Side-chain swaps in a minibinder against a PadR family regulator

The target is a bacterial transcriptional regulator of the PadR family, possibly a single domain of it. Its site spans helices, strands and loops, and mixes aromatic and aliphatic side chains with charged ones.

Target sequence: MPDDSPQLLPGTLYMLILRTLAAGPLHGYAIARRIKQCSAEVLDVEEGSLYPALNRMLLKGWLRAEWGTSETNRKARFYQLTKEGQKQLVAEARDFDQLIAAIQLVMKNA

Starting minibinder, 73 residues: SPKAAVLRIFKANQEIAAEFGKSPEKFAEYFKDLLEEMAAFFPEYAEIAEKFEELVEKYGRYGAPPKFLEYLQ

Computed backbone of the complex, before any changes:
Amino acid sequence: MPDDSPQLLPGTLYMLILRTLAAGPLHGYAIARRIKQCSAEVLDVEEGSLYPALNRMLLKGWLRAEWGTSETNRKARFYQLTKEGQKQLVAEARDFDQLIAAIQLVMKNA
Amino acid sequence: SPKAAVLRIFKANQEIAAEFGKSPEKFAEYFKDLLEEMAAFFPEYAEIAEKFEELVEKYGRYGAPPKFLEYLQ
Repeated sequence: MPDDSPQLLPGTLYMLILRTLAAGPLHGYAIARRIKQCSAEVLDVEEGSLYPALNRMLLKGWLRAEWGTSETNRKARFYQLTKEGQKQLVAEARDFDQLIAAIQLVMKNA
Repeated sequence: SPKAAVLRIFKANQEIAAEFGKSPEKFAEYFKDLLEEMAAFFPEYAEIAEKFEELVEKYGRYGAPPKFLEYLQ
């Protein structure tokens, strides 16, 4: 993660990856680019964090991957949600929403 | 640096392989493909990916990872 730049909250990377793949398959570079674009260039996921996460998610059965050709005519591994991955996205998003709401109550009422 | 980034990725994926009971050979197969994927979009990794392939050719899938770790450090 960048040093003093805004960083992902611990435990949110999987959720963001799952969310970006909800609309269809993407290769790893495209996943990171989409997270950055959707976050107004705030969230910059480094390959050192991204690829180990993708590997673990593949092994957990949340993703599947196939080799294909990107729009720039490069060989790339495309990741896609499995049925289990879709269920995981719902669970992760719900847990995140609960946590954020709780934190906001502290910030508001403390 | 590119070597430092690959070292972090190598160690993280080695731990993941152990967690899921993958053999050293399966780790090496996966890691070769991962480096190829990275080099396709990040040219700074191309030479490092080639080195791993050379080590697999020379030492086999079982022998390449320890030699590659030496190279990265």

All structures and binding changes described here are computational predictions rather than observations. The binder meets the site mainly through its first two helices. Each candidate is made from and compared with the parent, the best design so far. Residues belong to the binder unless marked as the target's.

The first candidate is I9→Y/Y30→P/A40→Q/F41→L. In the parent, I9 touches target E47 and G48, Y30 touches target N55, the A40 backbone hydrogen-bonds to target R74, and F41 lies among target H27, Y29, S70, R74 and A76. The candidate scores far below the parent and has no reliable pose. Proline may disrupt helix 2, but its effect is not isolated.

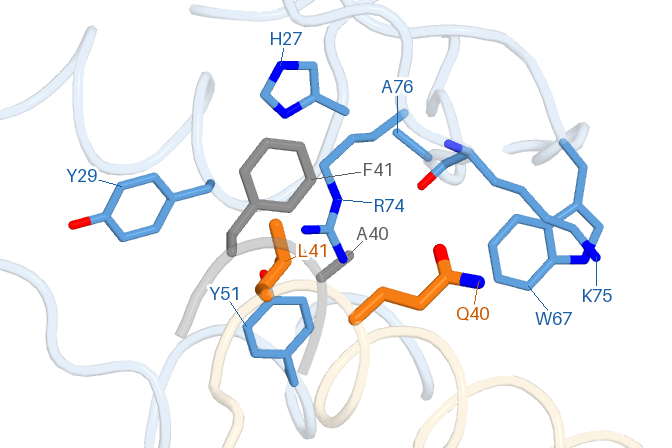
F41→L and A40→Q near target H27, Y29 and R74, with old side chains gray, new ones orange and target residues blue. The close-ups each come from a single predicted structure, whose polar contacts are dashed; only those that persist from model to model count as bonds in the text.

E37→A removes a helix 2 glutamate that touches target Y51 and W67, forms a salt bridge with target R77 and hydrogen-bonds to target Y79. It scores far below the parent. The binder cannot be placed with confidence, suggesting that this parent depends on the glutamate's network.

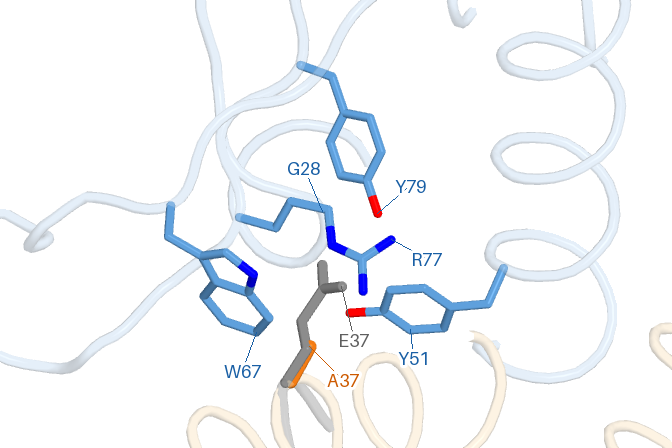
E37→A laid onto the parent's pose, near target Y51, R77 and Y79.

N13→R/I16→L/F42→I replaces residues that respectively hydrogen-bond to target N55, rest on target P52 and R56, and cover target Y29 and E47. The result scores far below the parent, with no dependable pose to show which swap is responsible.

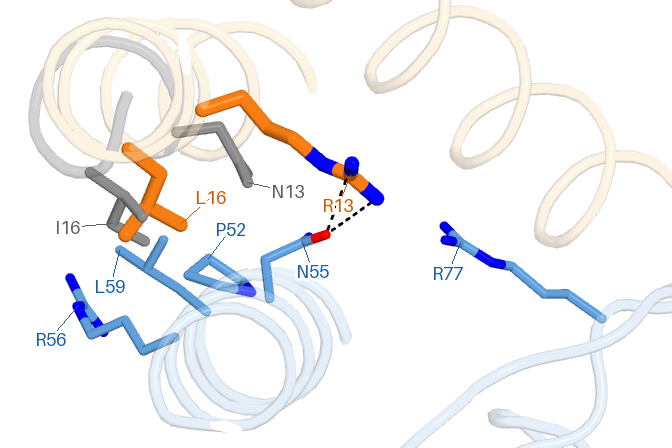
I16→L and N13→R near target P52, N55 and R56.

F41→G removes the helix 2 ring lying against target H27, Y29 and their neighbours. It scores about level with the parent and is not kept. Glycine only grazes target Y29, and E36 loses its packing against target K75. The ring apparently contributes less than its broad contact suggests.

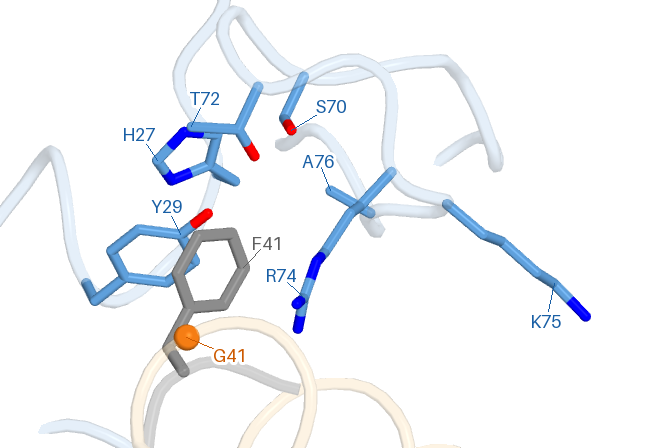
F41→G near target H27, Y29, S70 and R74.

E37→D/M38→I shortens the glutamate paired with target R77 and replaces a methionine resting on target Y51. This pair scores below the parent. I38 still meets target Y51, but D37 retains only the hydrogen bond to target Y79, so the acid's shorter reach may explain the loss.

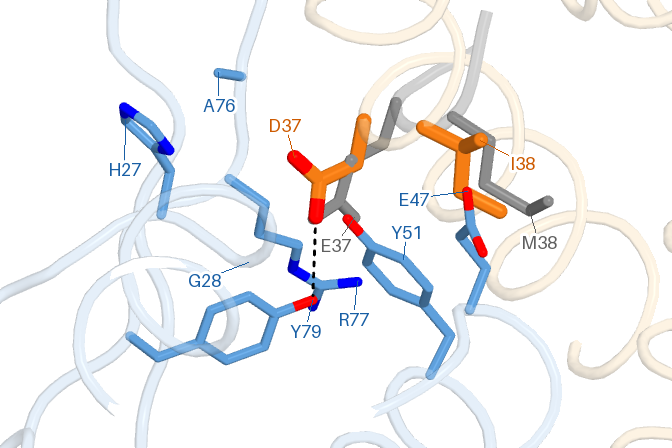
E37→D and M38→I near target Y51, R77 and Y79.

I16→T/E37→W/A40→D alters the contact with target P52 and R56, the network around target R77, and the residue bonded to target R74. It scores far below the parent and yields no trustworthy pose. Crowding by tryptophan is one possible cause.

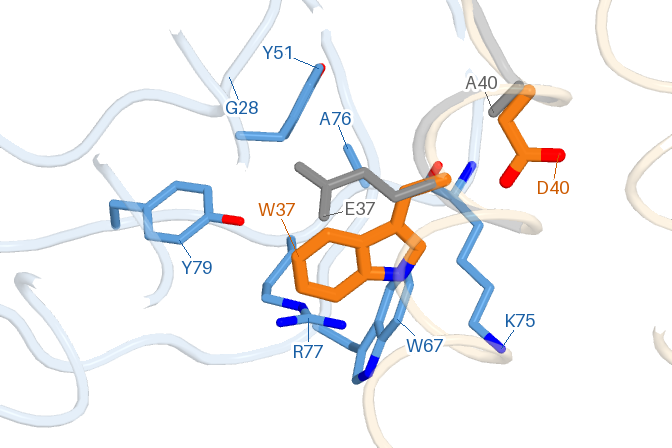
E37→W and A40→D laid onto the parent's pose, near target W67, K75 and R77.

In R8→K/K22→L/P66→A, the original R8 grazes target E46, loop residue K22 grazes target L59, and P66 in helix 4 has no lasting target contact. The candidate scores above the parent and replaces it. L22 and Y30 now both rest on target L59. Better coverage of that hydrophobic side chain is a plausible cause, although the other swaps may contribute.

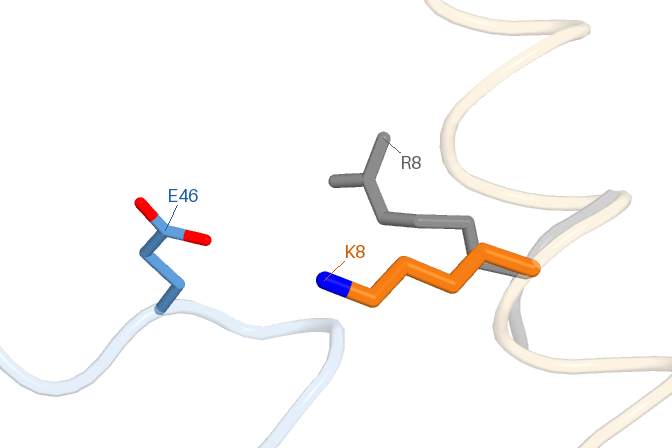
R8→K near target E46.

K11→R/F68→L changes residues in helices 1 and 4 that make no consistent contact with the target. Scoring above the parent, it is carried forward. Neither new side chain engages the target, so contacts do not explain the gain.

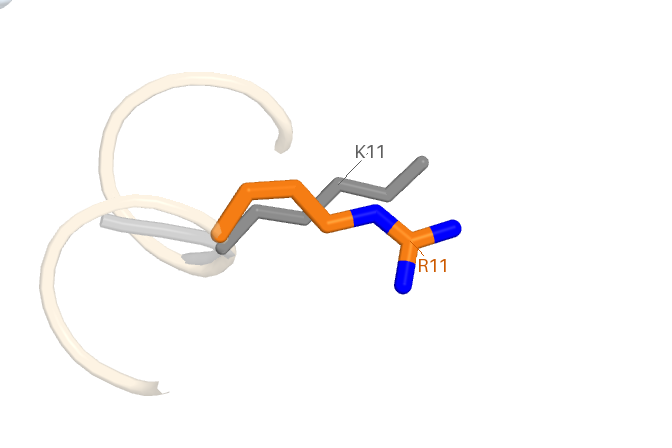
K11→R, with no target residue close enough to draw.

D33→Q/M38→A/F42→L involves an aspartate that touches target W67 and pairs with target R77, the methionine on target Y51, and the ring on target Y29 and E47. It scores far below the parent. A38 and L42 keep those partners, but Q33 only hydrogen-bonds to target R77, and E36 loses its salt bridge to target K75. Lost charge pairing and smaller side chains may both matter.

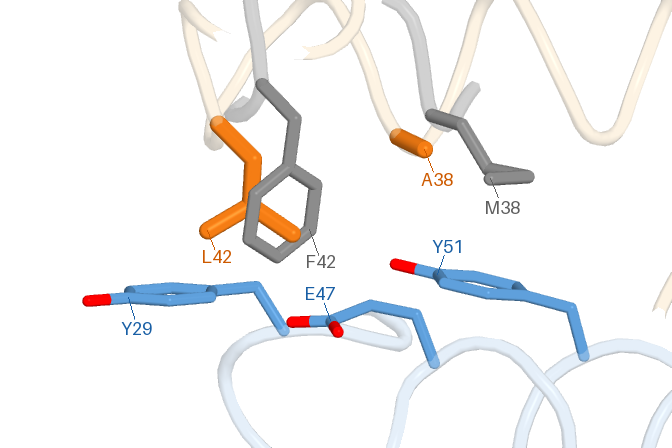
F42→L and M38→A near target Y29, E47 and Y51.

E36→W/E37→L/F41→Y/Y45→R replaces the acids paired with target K75 and R77, the ring beside target H27, and a helix 3 tyrosine brushing target E47. The combination scores far below the parent. Its pose is uncertain, but removing both acids opposite a basic surface is a likely cost.

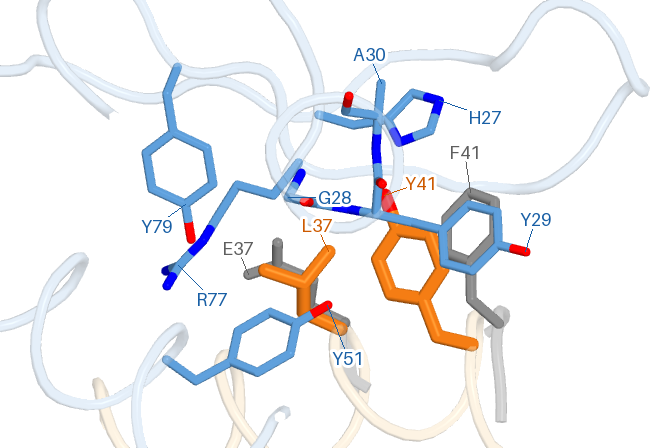
E37→L and F41→Y laid onto the parent's pose, near target H27, Y29 and R77.

L34→Y exchanges a helix 2 leucine that sits against target Y51. This single swap scores far below the parent. Y34 still meets target Y51, while E37 gains a hydrogen bond to that residue and loses packing against target R77 and Y79. The larger ring probably displaces its neighbours.

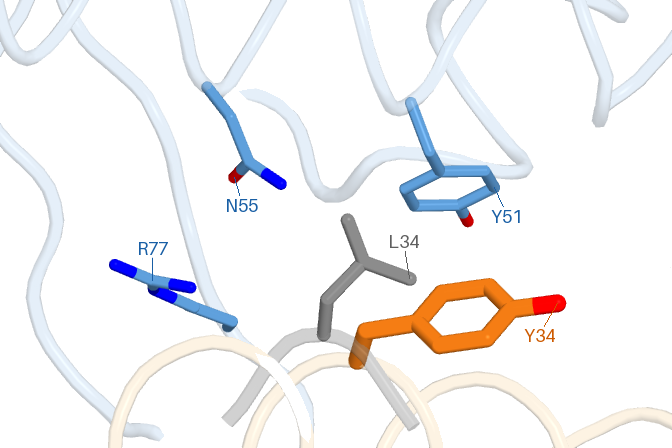
L34→Y near target Y51, N55 and R77.

N13→H changes the helix 1 hydrogen-bond partner of target N55. The candidate scores roughly even with the parent, which stays. Histidine keeps the bond and adds packing against the same residue, apparently serving as an equivalent polar partner.

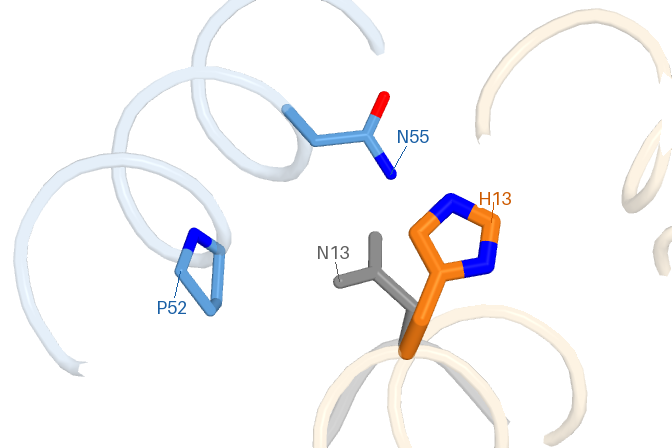
N13→H near target P52 and N55.

In I9→A/E36→Y/F41→I, the original I9 covers target E47, G48 and P52, E36 meets target W67 and K75, and F41 touches target H27, Y29, R74 and A76. It scores far below the parent. A9 retains only target P52, I41 only target Y29, and Y36 disengages. Since glycine was tolerated at 41 earlier, the losses at 9 and 36 may matter more.

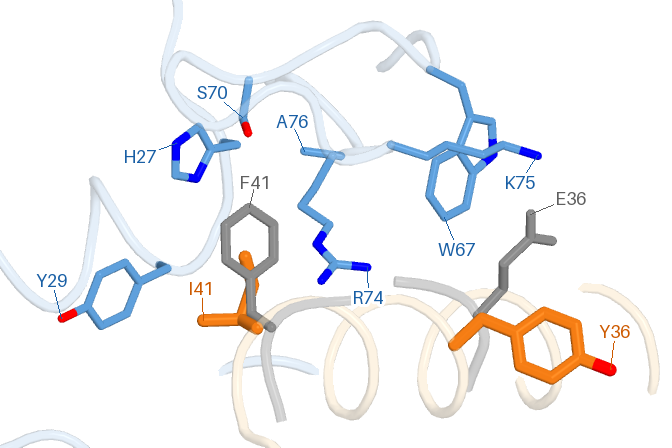
F41→I and E36→Y near target Y29, W67 and K75.

A40→S/F42→E changes the alanine whose backbone bonds to target R74 and the loop ring on target Y29 and E47. The pair scores below the parent. S40 adds a hydrogen bond to the backbone of target K75, but E42 loses the ring's packing and sits near target E47, which probably repels it.

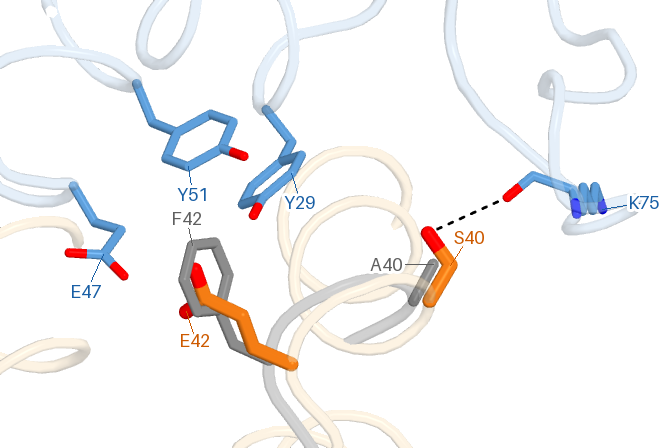
F42→E and A40→S near target Y29, E47 and K75.

L34→T puts a smaller, polar residue in place of the leucine on target Y51. It scores above the parent and is kept. T34 preserves that contact and hydrogen-bonds to target N55, which loses its bond to N13. Threonine seems to suit a tight space bordered by a ring and an amide.

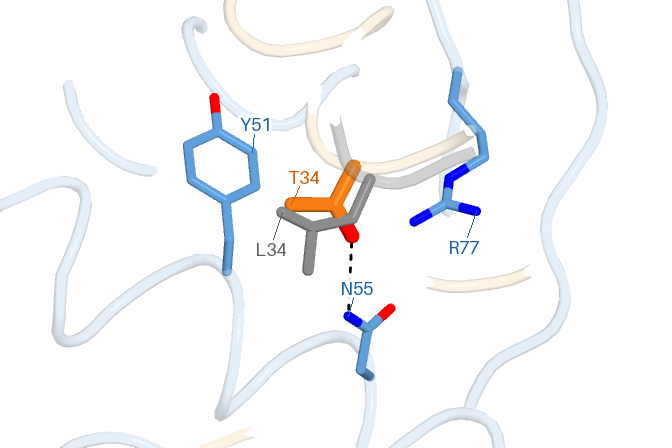
L34→T near target Y51, N55 and R77.

A46→E adds an acid at a helix 3 position with no persistent target contact. It scores on a par with the parent and is not retained. The new glutamate finds no steady partner, and E37 loses its salt bridge to target R77 at no evident cost.

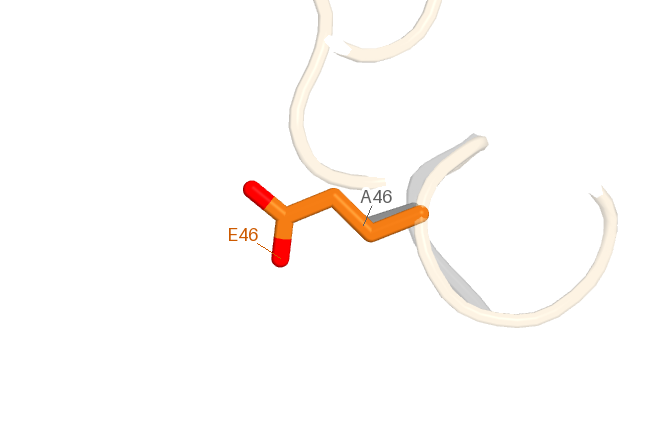
A46→E, with no target residue close enough to draw.

F20→E/E36→R/E37→D/F42→Y changes the ring on target R56, L59 and K60, the acids paired with target K75 and R77, and the ring on target Y29 and E47. This candidate scores below the parent. E20 pairs with target K60 and Y42 reaches target Y51, but D37 lacks the salt bridge and R36 faces the like charge of target K75. These costs may outweigh the new contacts.

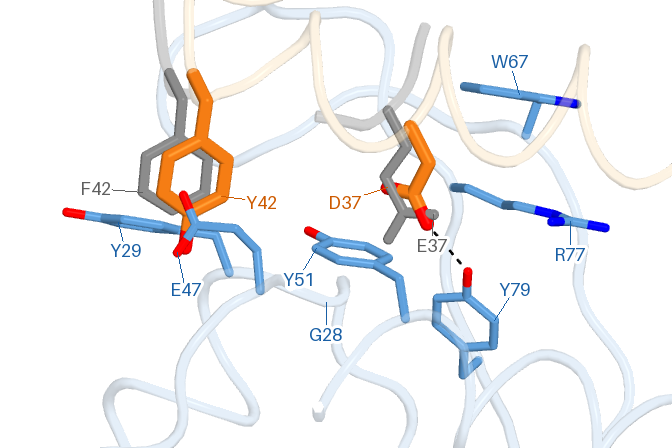
E37→D and F42→Y near target Y29, Y51 and R77.

K8→Q/A40→S replaces a lysine resting on target G48 and the alanine bonded to target R74. It scores about the same as the parent, which stays. Q8 only skims target G48, while S40 again bonds to the backbone of target K75. The effects may be small or may cancel.

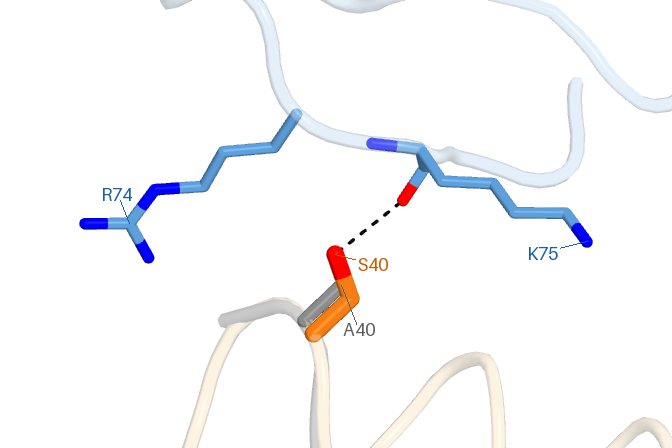
A40→S near target R74 and K75.

A5→T/E37→A/F42→Q/A46→E changes two alanines without steady target contacts, the glutamate engaging target G28, Y51, R77 and Y79, and the ring on target Y29 and E47. It scores above the parent and takes its place. T5 brushes target E47 and G48, and A37 touches target R77. Q42 keeps the ring's partners and hydrogen-bonds to target E47, binder E46 forms a salt bridge with target R74, and N13 regains its bond to target N55. Alone, in earlier parents, E37→A was very costly and A46→E was neutral. The new polar contacts may compensate for the lost glutamate, but no single swap can be credited.

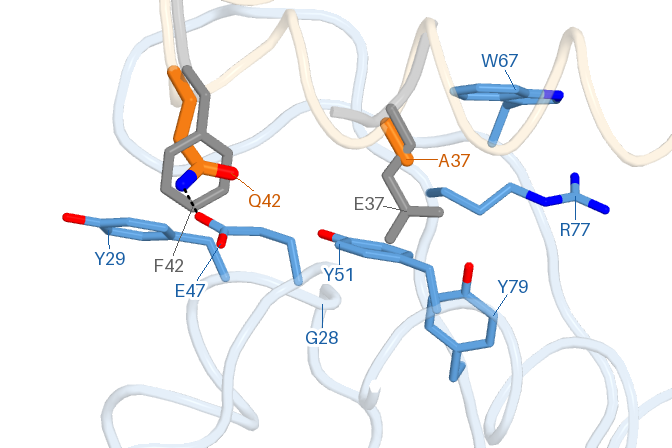
E37→A and F42→Q near target Y29, E47 and R77.

This candidate is the best overall, scoring far above the starting design with a confidently predicted interface. It carries A5→T/R8→K/K11→R/K22→L/L34→T/E37→A/F42→Q/A46→E/P66→A/F68→L.

Final sequence: SPKATVLKIFRANQEIAAEFGLSPEKFAEYFKDTLEAMAAFQPEYEEIAEKFEELVEKYGRYGAPAKLLEYLQ

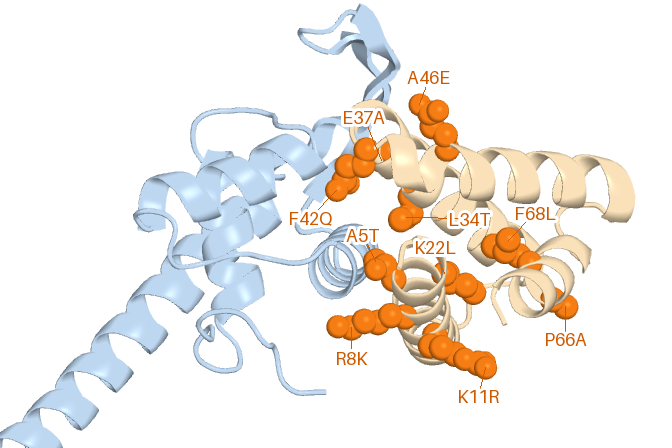
The final complex, with the target pale blue, the binder pale orange and side chains that differ from the start as orange spheres.

The predictions favor a binder that covers the target's helical surface with nonpolar side chains: I9, A12 and I16 around target P52, and F20, L22 and Y30 around target L59. At the centre they favor a compact residue at 34 that touches target Y51 and hydrogen-bonds to target N55, with threonine giving the only gain traced to a single swap. Nearby, M38 covers target Y51, and position 13 accepts asparagine or histidine.

The favored design also matches the target's charges, with acids at 19, 33, 36 and 46 facing target R56, R77, K75 and R74 respectively, although these pairings are not individually shown to help. Position 42 suits phenylalanine or a neutral hydrogen-bond donor beside target E47, while the ring at 41 appears dispensable in the starting design. Position 37 depends on context, with alanine succeeding only alongside other swaps. The predictions argue against a bulky ring at 34 and, less directly, against proline within helix 2, an acid at 42, and removing or reversing the negative charges at 33 and 36.